This site posed a mixed chemical problem: a small nonpolar patch lay between a helix and a loop, flanked by charges of both signs and by a strand with exposed backbone. A binder had to cover the patch while accommodating its polar neighbours. The target was the molybdopterin synthase sulfur carrier subunit from Synechococcus, and the binder was a nanobody. All structures and outcomes here were predicted by a model, not measured in experiments.

Target sequence: MTTATVRVLLFGRLREEHGWRERRVELPRPATTAAQLQEALGIHCPGLRWAVNQDFAPPDHLLQPDDELAFLPPITGG

Starting nanobody: QVQLVESGGGLVQAGGSLKVSCAASGRTFVYYAVAWFRQAPGKEREFVSGIRVSGSTHYADSVKGRFTISRDNTKNTVSLQMDSLKPEDTAVYYCAATLEYSDDITTEELYDYWGQGTQVTVSS

Modelled complex:
């Protein structure tokens, strides 16, 4: 039986803010969304975009075991 | 992020039982693996028991068969029931939590959040 986990990747300023670039996270239930995992990780970023398996995804995207979830902050003019 | 508070420590006679609990703040507790570590005077902190997000449990050899870890996600608690206590179980018991999955949950560095600890003293 495979443990239901996803790989979480942080980009840009999120790496420094949180102190890591990549973590594997266990899913508590099959209907865990990208936004729910974002909340659990404490990621708060206006203009954030999500990518699952290298494709942009909405925040209500349902995560599957072995998915790669990336949190992509906006590129700012500053 | 999560704050952890232990409770239930105290003085107990050898052969007795004690239950320590770890209460977590926030509604994201379900995403955390939780472990108990303990530190006796003059010794390094050591893994005691852990429970994964899935509910899968793990025990150090020294406590296996005597200690039982459980979690209640509706109350945001993890408990450690300690039976057949021995003087060598005397220690400060800490609960710790992480969102990170690892094949080895016994490593202190895995855990991002720690409680203040609760003293368990087992007298002969």
């Amino acid at each position: 039986m495979t443990t239901a986990t996803v790989r979480v990747l942080l980009f840009g300023r999120l790496r420094e803010e949180h102190g890591w670039r990549e973590r594997r996270v266990e899913l508590p239930r099959p209907a865990t969304t990208a936004a729910q995992l974002q909340e659990a990780l404490g990621i708060h970023c206006p203009g954030l975009r999500w990518a699952v398996n290298q494709d942009f995804a909405p925040p209500d995207h349902l995560l599957q075991p072995d998915d790669e979830l990336a949190f992509l902050p906006p590129i700012t003019g500053g | 992020q999560v704050q952890l508070v232990e409770s239930g420590g105290g003085l107990v006679q050898a052969g007795g039982s004690l239950k320590v609990s770890c209460a977590a703040s926030g509604r994201t507790f379900v995403y955390y693996a939780v472990a108990w570590f303990r530190q006796a005077p003059g010794k390094e902190r050591e893994f005691v028991s852990g429970i994964r997000v899935s509910g899968s449990t793990h025990y150090a050899d020294s406590v296996k068969g005597r200690f039982t870890i459980s979690r209640d996600n509706t109350k945001n608690t993890v408990s450690l029931q300690m039976d057949s206590l021995k003087p060598e179980d005397t220690a400060v018991y800490y609960c710790a939590a992480t969102l990170e999955y690892s094949d080895d949950i016994t490593t202190e560095e895995l855990y991002d959040y720690w409680g203040q600890g609760t003293q368990v003293t087992v007298s002969s």

Numbering ran sequentially along each chain, without an antibody scheme. Every mutation was in the binder, within its three binding loops, CDR1 to CDR3.

## Mutant 1: V30A, Y31F, S54T, E100R

In CDR1, V30 touched target P28, and Y31 covered the patch around it. S54 in CDR2 hydrogen-bonded to target E26, and E100 in CDR3 formed a salt bridge with target R23. The mutant scored far below the starting design and had no reliable pose. Repulsion between the new arginine and target R23 was plausible, but no single mutation could be blamed.

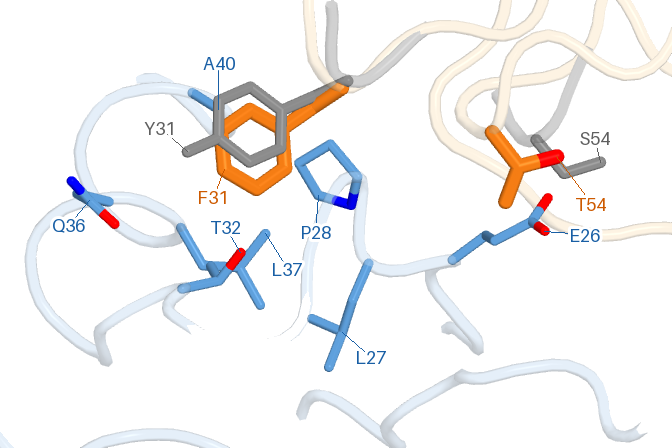
Y31F and S54T near target E26, P28 and L37, with old side chains gray, new ones orange and target residues blue. Throughout, dashed lines are the polar contacts of just the one model drawn; the discussion ignores those that don't recur across predictions.

## Mutant 2: R27L

Leucine replaced the CDR1 arginine that paired with target E39. This too scored far below the start, and the binder could not be placed with confidence. The loop, as it then stood, probably depended on that salt bridge.

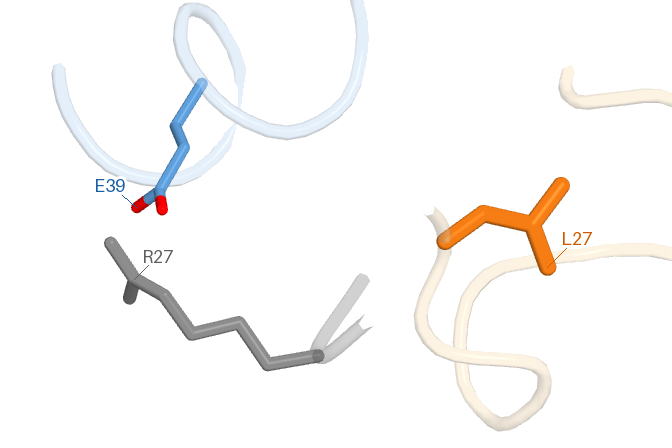
R27L laid onto the earlier pose, beside target E39.

## Mutant 3: Y31F

Y31, which lay against target P28, T32, Q36, L37 and A40, lost only its hydroxyl. The mutant scored above the start and became the best design so far. Phenylalanine kept the same neighbours, so the gain may have come from no longer burying a polar group in a largely nonpolar patch.

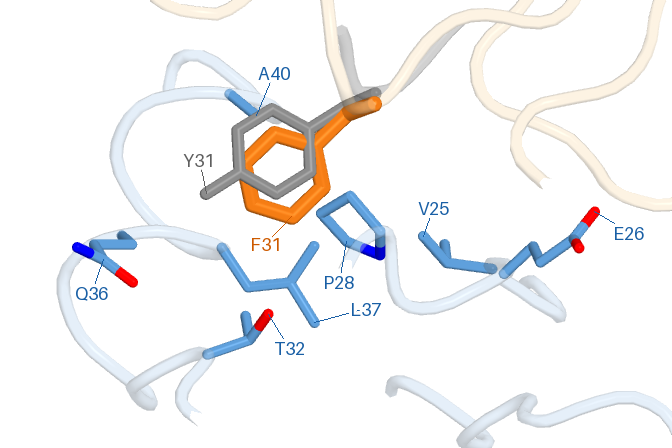
Y31F among target P28, T32, Q36, L37 and A40.

## Mutant 4: V30T

Threonine put a hydroxyl in place of a methyl group on V30, which rested on target P28. It scored below the best design so far. T30 still touched the proline, but binder R27 and T28 both lost target E39, and R27 moved against target G42. Losing the salt bridge without a new polar contact probably explained the drop.

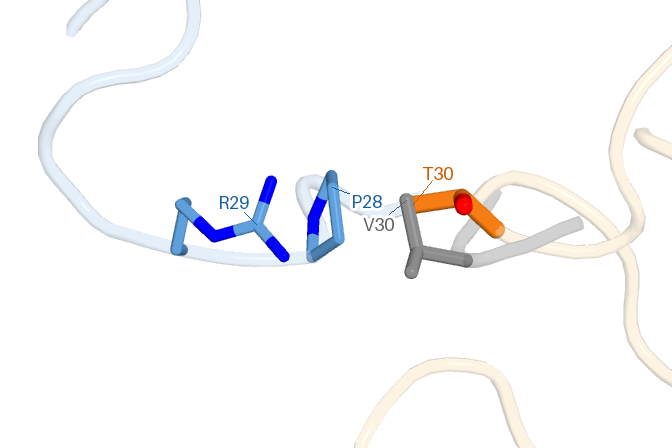
V30T beside target P28 and R29.

## Mutant 5: L110K

L110 in CDR3 had no lasting contact with the target. With lysine there, the binder scored far below the Y31F design. K110 made no lasting contact either. Elsewhere, binder Y32 gained a hydrogen bond to the backbone of target A40, and binder R27 lost its packing against target E39. These small shifts did not explain so large a drop.

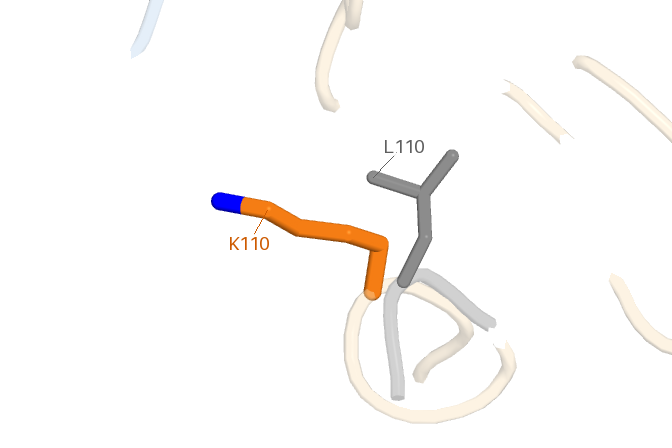
L110K, with no target residue near enough to draw.

## Mutant 6: T28I

T28 in CDR1 sat against E39 and A40 of the target helix. Isoleucine scored far below the best design so far and left the pose uncertain. A larger, wholly nonpolar side chain seemed ill suited to this charged rim.

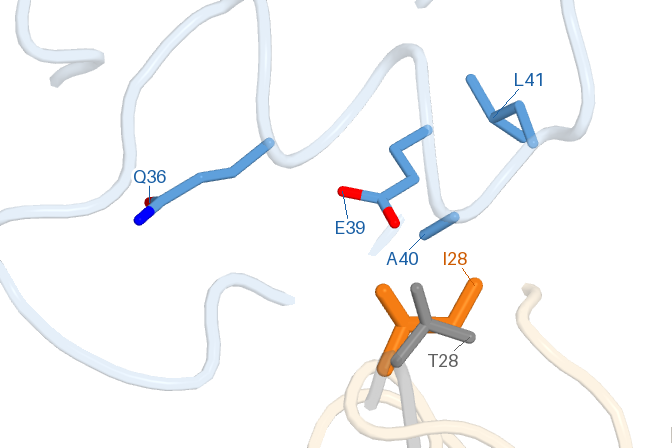
T28I laid onto the earlier pose, near target E39 and A40.

## Mutant 7: Y101P

Y101 in CDR3 lay across target T3, T5, R24 and E26, and its backbone hydrogen-bonded to that of target R24. The proline mutant scored far below the Y31F design, with no dependable pose. Proline lacks an amide hydrogen and constrains the backbone, so it probably disrupted the strand pairing as well as removing the aromatic ring.

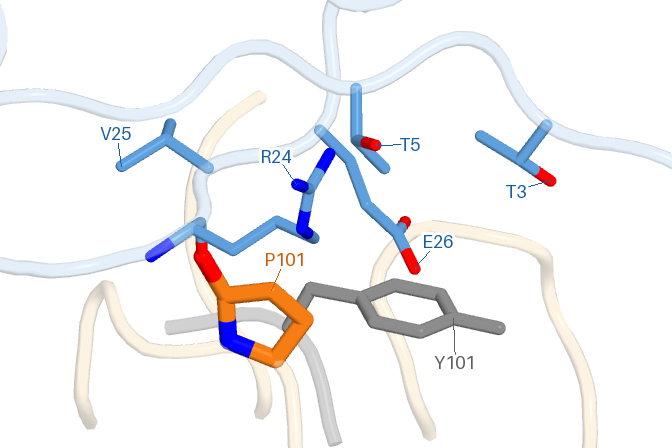
Y101P near target T3, T5, R24 and E26.

## Mutant 8: F31R

Arginine replaced the ring covering target P28, L37 and A40. The result scored far below the best design so far, and no convincing complex emerged. Stripping water from a charge to bury it in this patch was likely too costly.

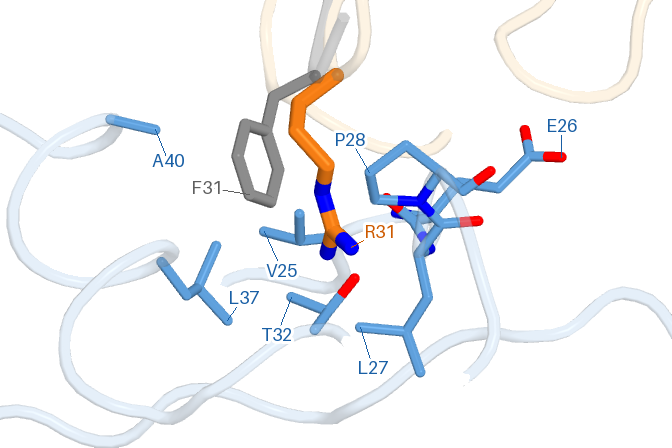
F31R laid onto the earlier pose, among target P28, L37 and A40.

## Mutant 9: F31N, Y32I, L99I, E100Q

F31 filled the patch, Y32 grazed target A40, L99 in CDR3 touched target A40 and L41, and E100 paired with target R23. Together, the mutations scored far below the Y31F design.

The pose shifted. N31 hydrogen-bonded to the backbone of target E26, I32 had no stable contact, and I99 met target W20, R23, V25 and L41. Q100 still touched target R23, but the salt bridges from binder positions 100 and 27 were gone. Losing these and the ring at 31 may all have contributed.

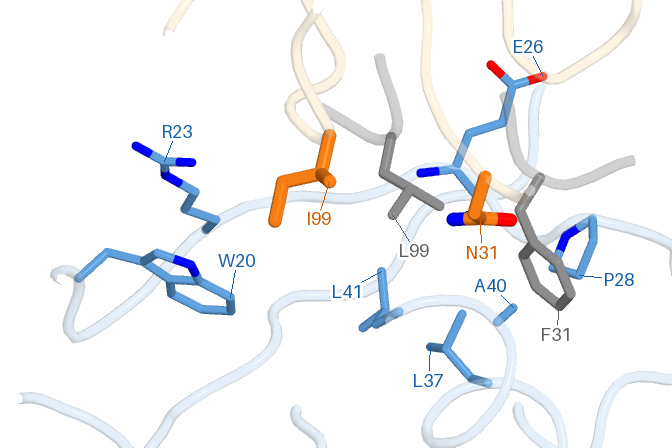
F31N and L99I near target W20, R23, E26, P28 and L41.

## Mutant 10: S54N

S54 held target E26 through a backbone hydrogen bond. Asparagine scored about level with the best design so far and was not kept. It preserved that bond and added packing and another hydrogen bond to the same glutamate, perhaps gaining little over what water already supplied.

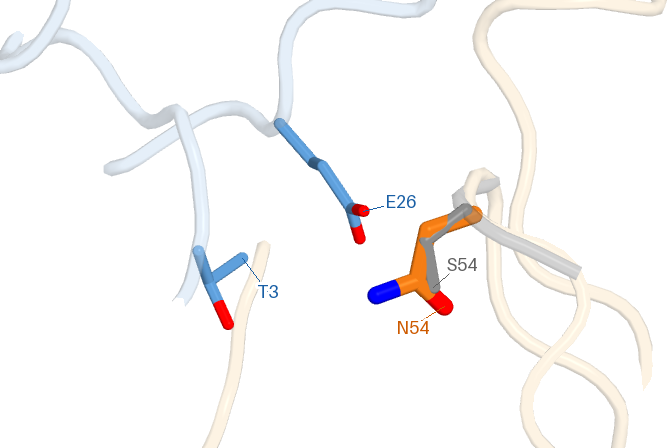
S54N beside target T3 and E26.

## Mutant 11: T28D, V30T, L99T, T107S

T28 touched target E39 and A40, V30 touched target P28, and L99 touched target A40 and L41. T107 in CDR3 had no regular partner. This combination scored above the Y31F design, and all four mutations were carried forward.

D28 now brushed target R29, and T30 hydrogen-bonded to it. T99 hydrogen-bonded to target R23 while keeping target L41, and S107 stayed off the interface. Binder R27 left target E39 for A40 and G42, and binder Y32 bonded to the backbone of target A40. Since V30T alone had hurt, the setting evidently mattered: new contacts with the target arginines may have repaid the lost salt bridge.

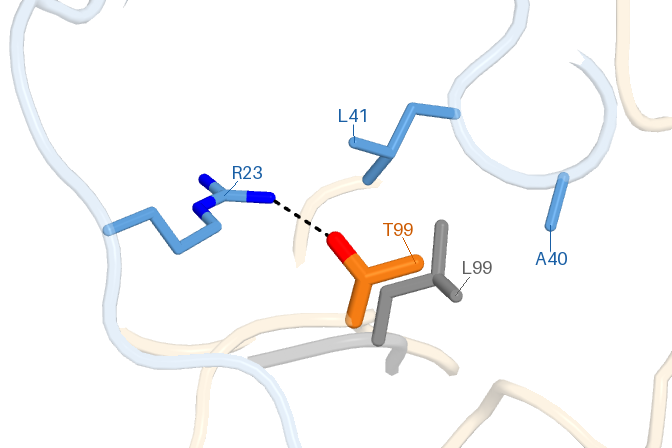
L99T near target R23, A40 and L41.

## Mutant 12: D28Q, S54R, T99N, E100W

D28 lay lightly against target R29, S54 bonded to target E26, and both T99 and E100 engaged target R23. The mutant scored far below the best design so far.

Q28 lost contact, R54 reached target E26, P28 and the backbone of target L27, and N99 kept threonine's partners. W100 lay against target W20 and R23 without a salt bridge, while binder R27 and Y32 lost their contacts around target A40. Removing acids near the target arginines was a likely cause, though not an isolated one.

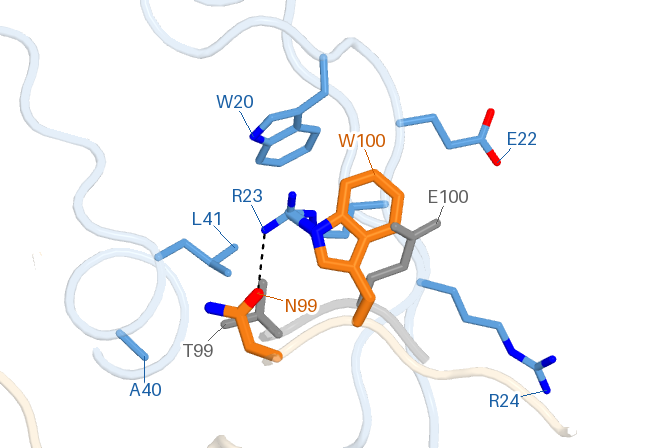
T99N and E100W near target W20, R23 and L41.

## Mutant 13: V34M

V34 in CDR1 made no sustained contact with the target. Methionine scored above the best design so far and was retained. M34 also stayed off the interface, but binder T30 gained packing against target P28. The longer side chain may have adjusted the loop from within.

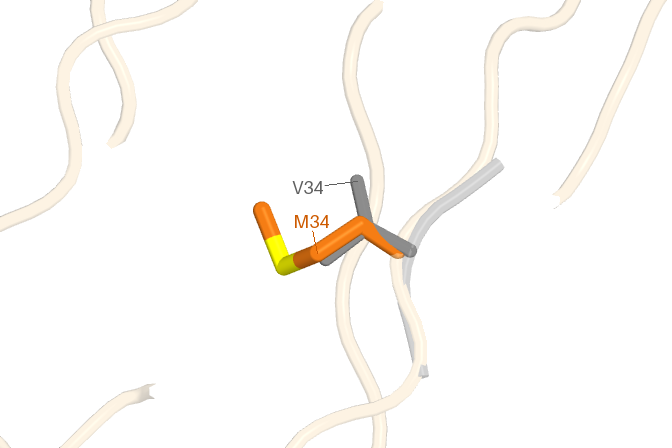
V34M, with no target residue close enough to show.

## Mutant 14: R27T

By now R27 only leaned on target G42. Threonine scored about the same as the V34M design, so arginine stayed. T27 hydrogen-bonded to the backbone of target A40. Unlike in mutant 2, there was no salt bridge to lose, which probably made the position more tolerant.

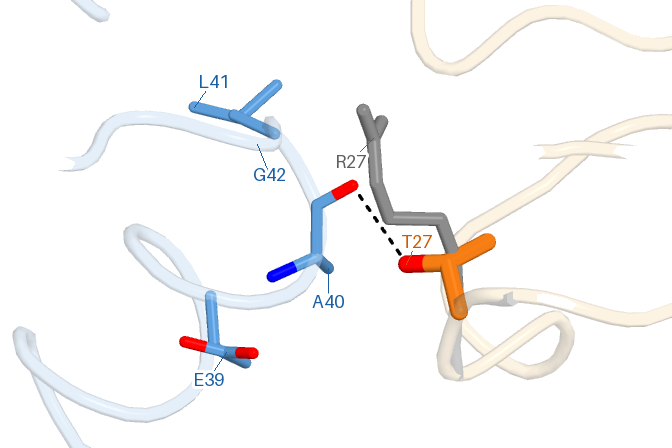
R27T beside target E39, A40 and G42.

## Mutant 15: R27L, Y32L, Y101S, D112K

R27 touched target G42, Y32 bonded to target A40, Y101 covered the target strands, and D112 in CDR3 paired with target R23. Changing all four scored far below the best design so far.

Binder L27 met target A40, L32 lost the hydrogen bond, and binder F31 lost target Q36. S101 kept the backbone pairing but touched only target R24 and V25, while K112 put a positive charge near target R23. Repulsion and reduced packing could both have mattered.

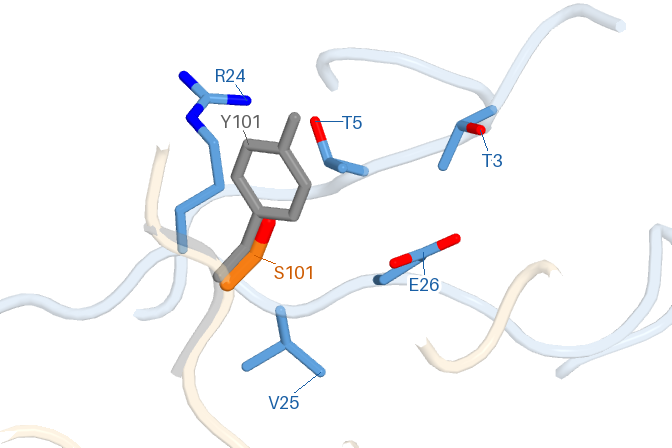
Y101S near target T3, T5, R24, V25 and E26.

## Mutant 16: T30V

This reversion removed the hydroxyl from T30, which touched target P28 and hydrogen-bonded to target R29. It scored below the V34M design. Valine kept only the proline contact, although binder R27 regained its salt bridge with target E39. Taken with mutant 4, this suggested that threonine paid off only when it could bond to target R29.

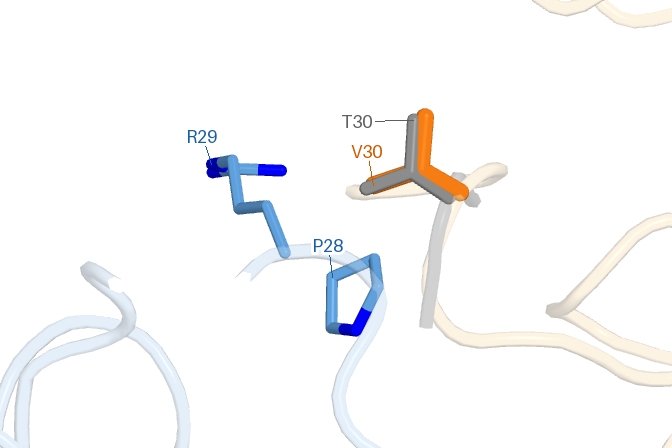
T30V beside target P28 and R29.

## Mutant 17: D28I

D28 had by this stage formed a salt bridge with target R29. The isoleucine mutant scored far below the best design so far. I28 settled against target E39 and A40, which apparently could not replace the charge pair. As in mutant 6, this rim seemed to prefer a small polar residue.

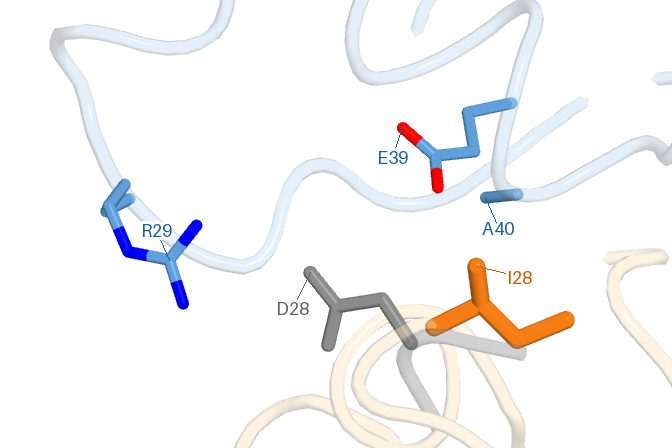
D28I near target R29, E39 and A40.

## What the predictions favored

The best design overall was mutant 13, carrying T28D, V30T, Y31F, V34M, L99T and T107S. It scored far above the start, and its interface was predicted with confidence.

Final nanobody: QVQLVESGGGLVQAGGSLKVSCAASGRDFTFYAMAWFRQAPGKEREFVSGIRVSGSTHYADSVKGRFTISRDNTKNTVSLQMDSLKPEDTAVYYCAATTEYSDDITSEELYDYWGQGTQVTVSS

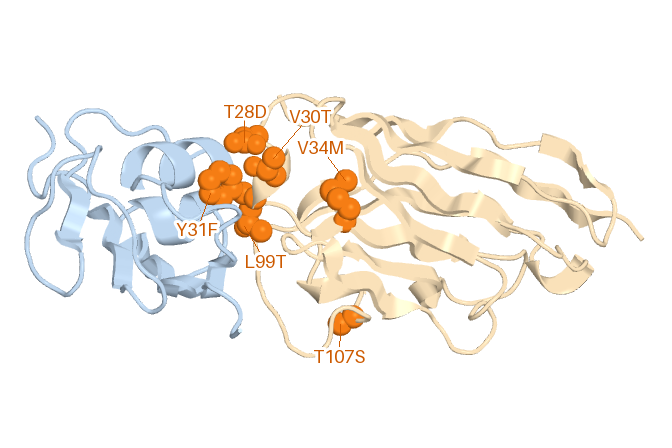
The final complex, with the target pale blue, the binder pale orange and side chains that differed from the start as orange spheres.

The predictions favored a nonpolar ring at binder position 31, covering target P28, L37 and A40, with matched polar groups around it. Binder D28 and T30 met target R29, while binder T99, E100 and D112 surrounded target R23. Binder Y101 supplied a broad ring and backbone pairing with target R24, binder Y32 bonded to the target helix, and binder V53 and S54 held target E26. Away from the interface, methionine was preferred to valine at 34, and leucine to lysine at 110.

Binder position 54 tolerated asparagine, and 27 tolerated threonine once its salt bridge was gone. For predicted binding, the changes to avoid were arginine at 31, isoleucine at 28 and proline at 101, along with, on the weaker evidence of combined mutations, loss or reversal of the negative charges facing target R23.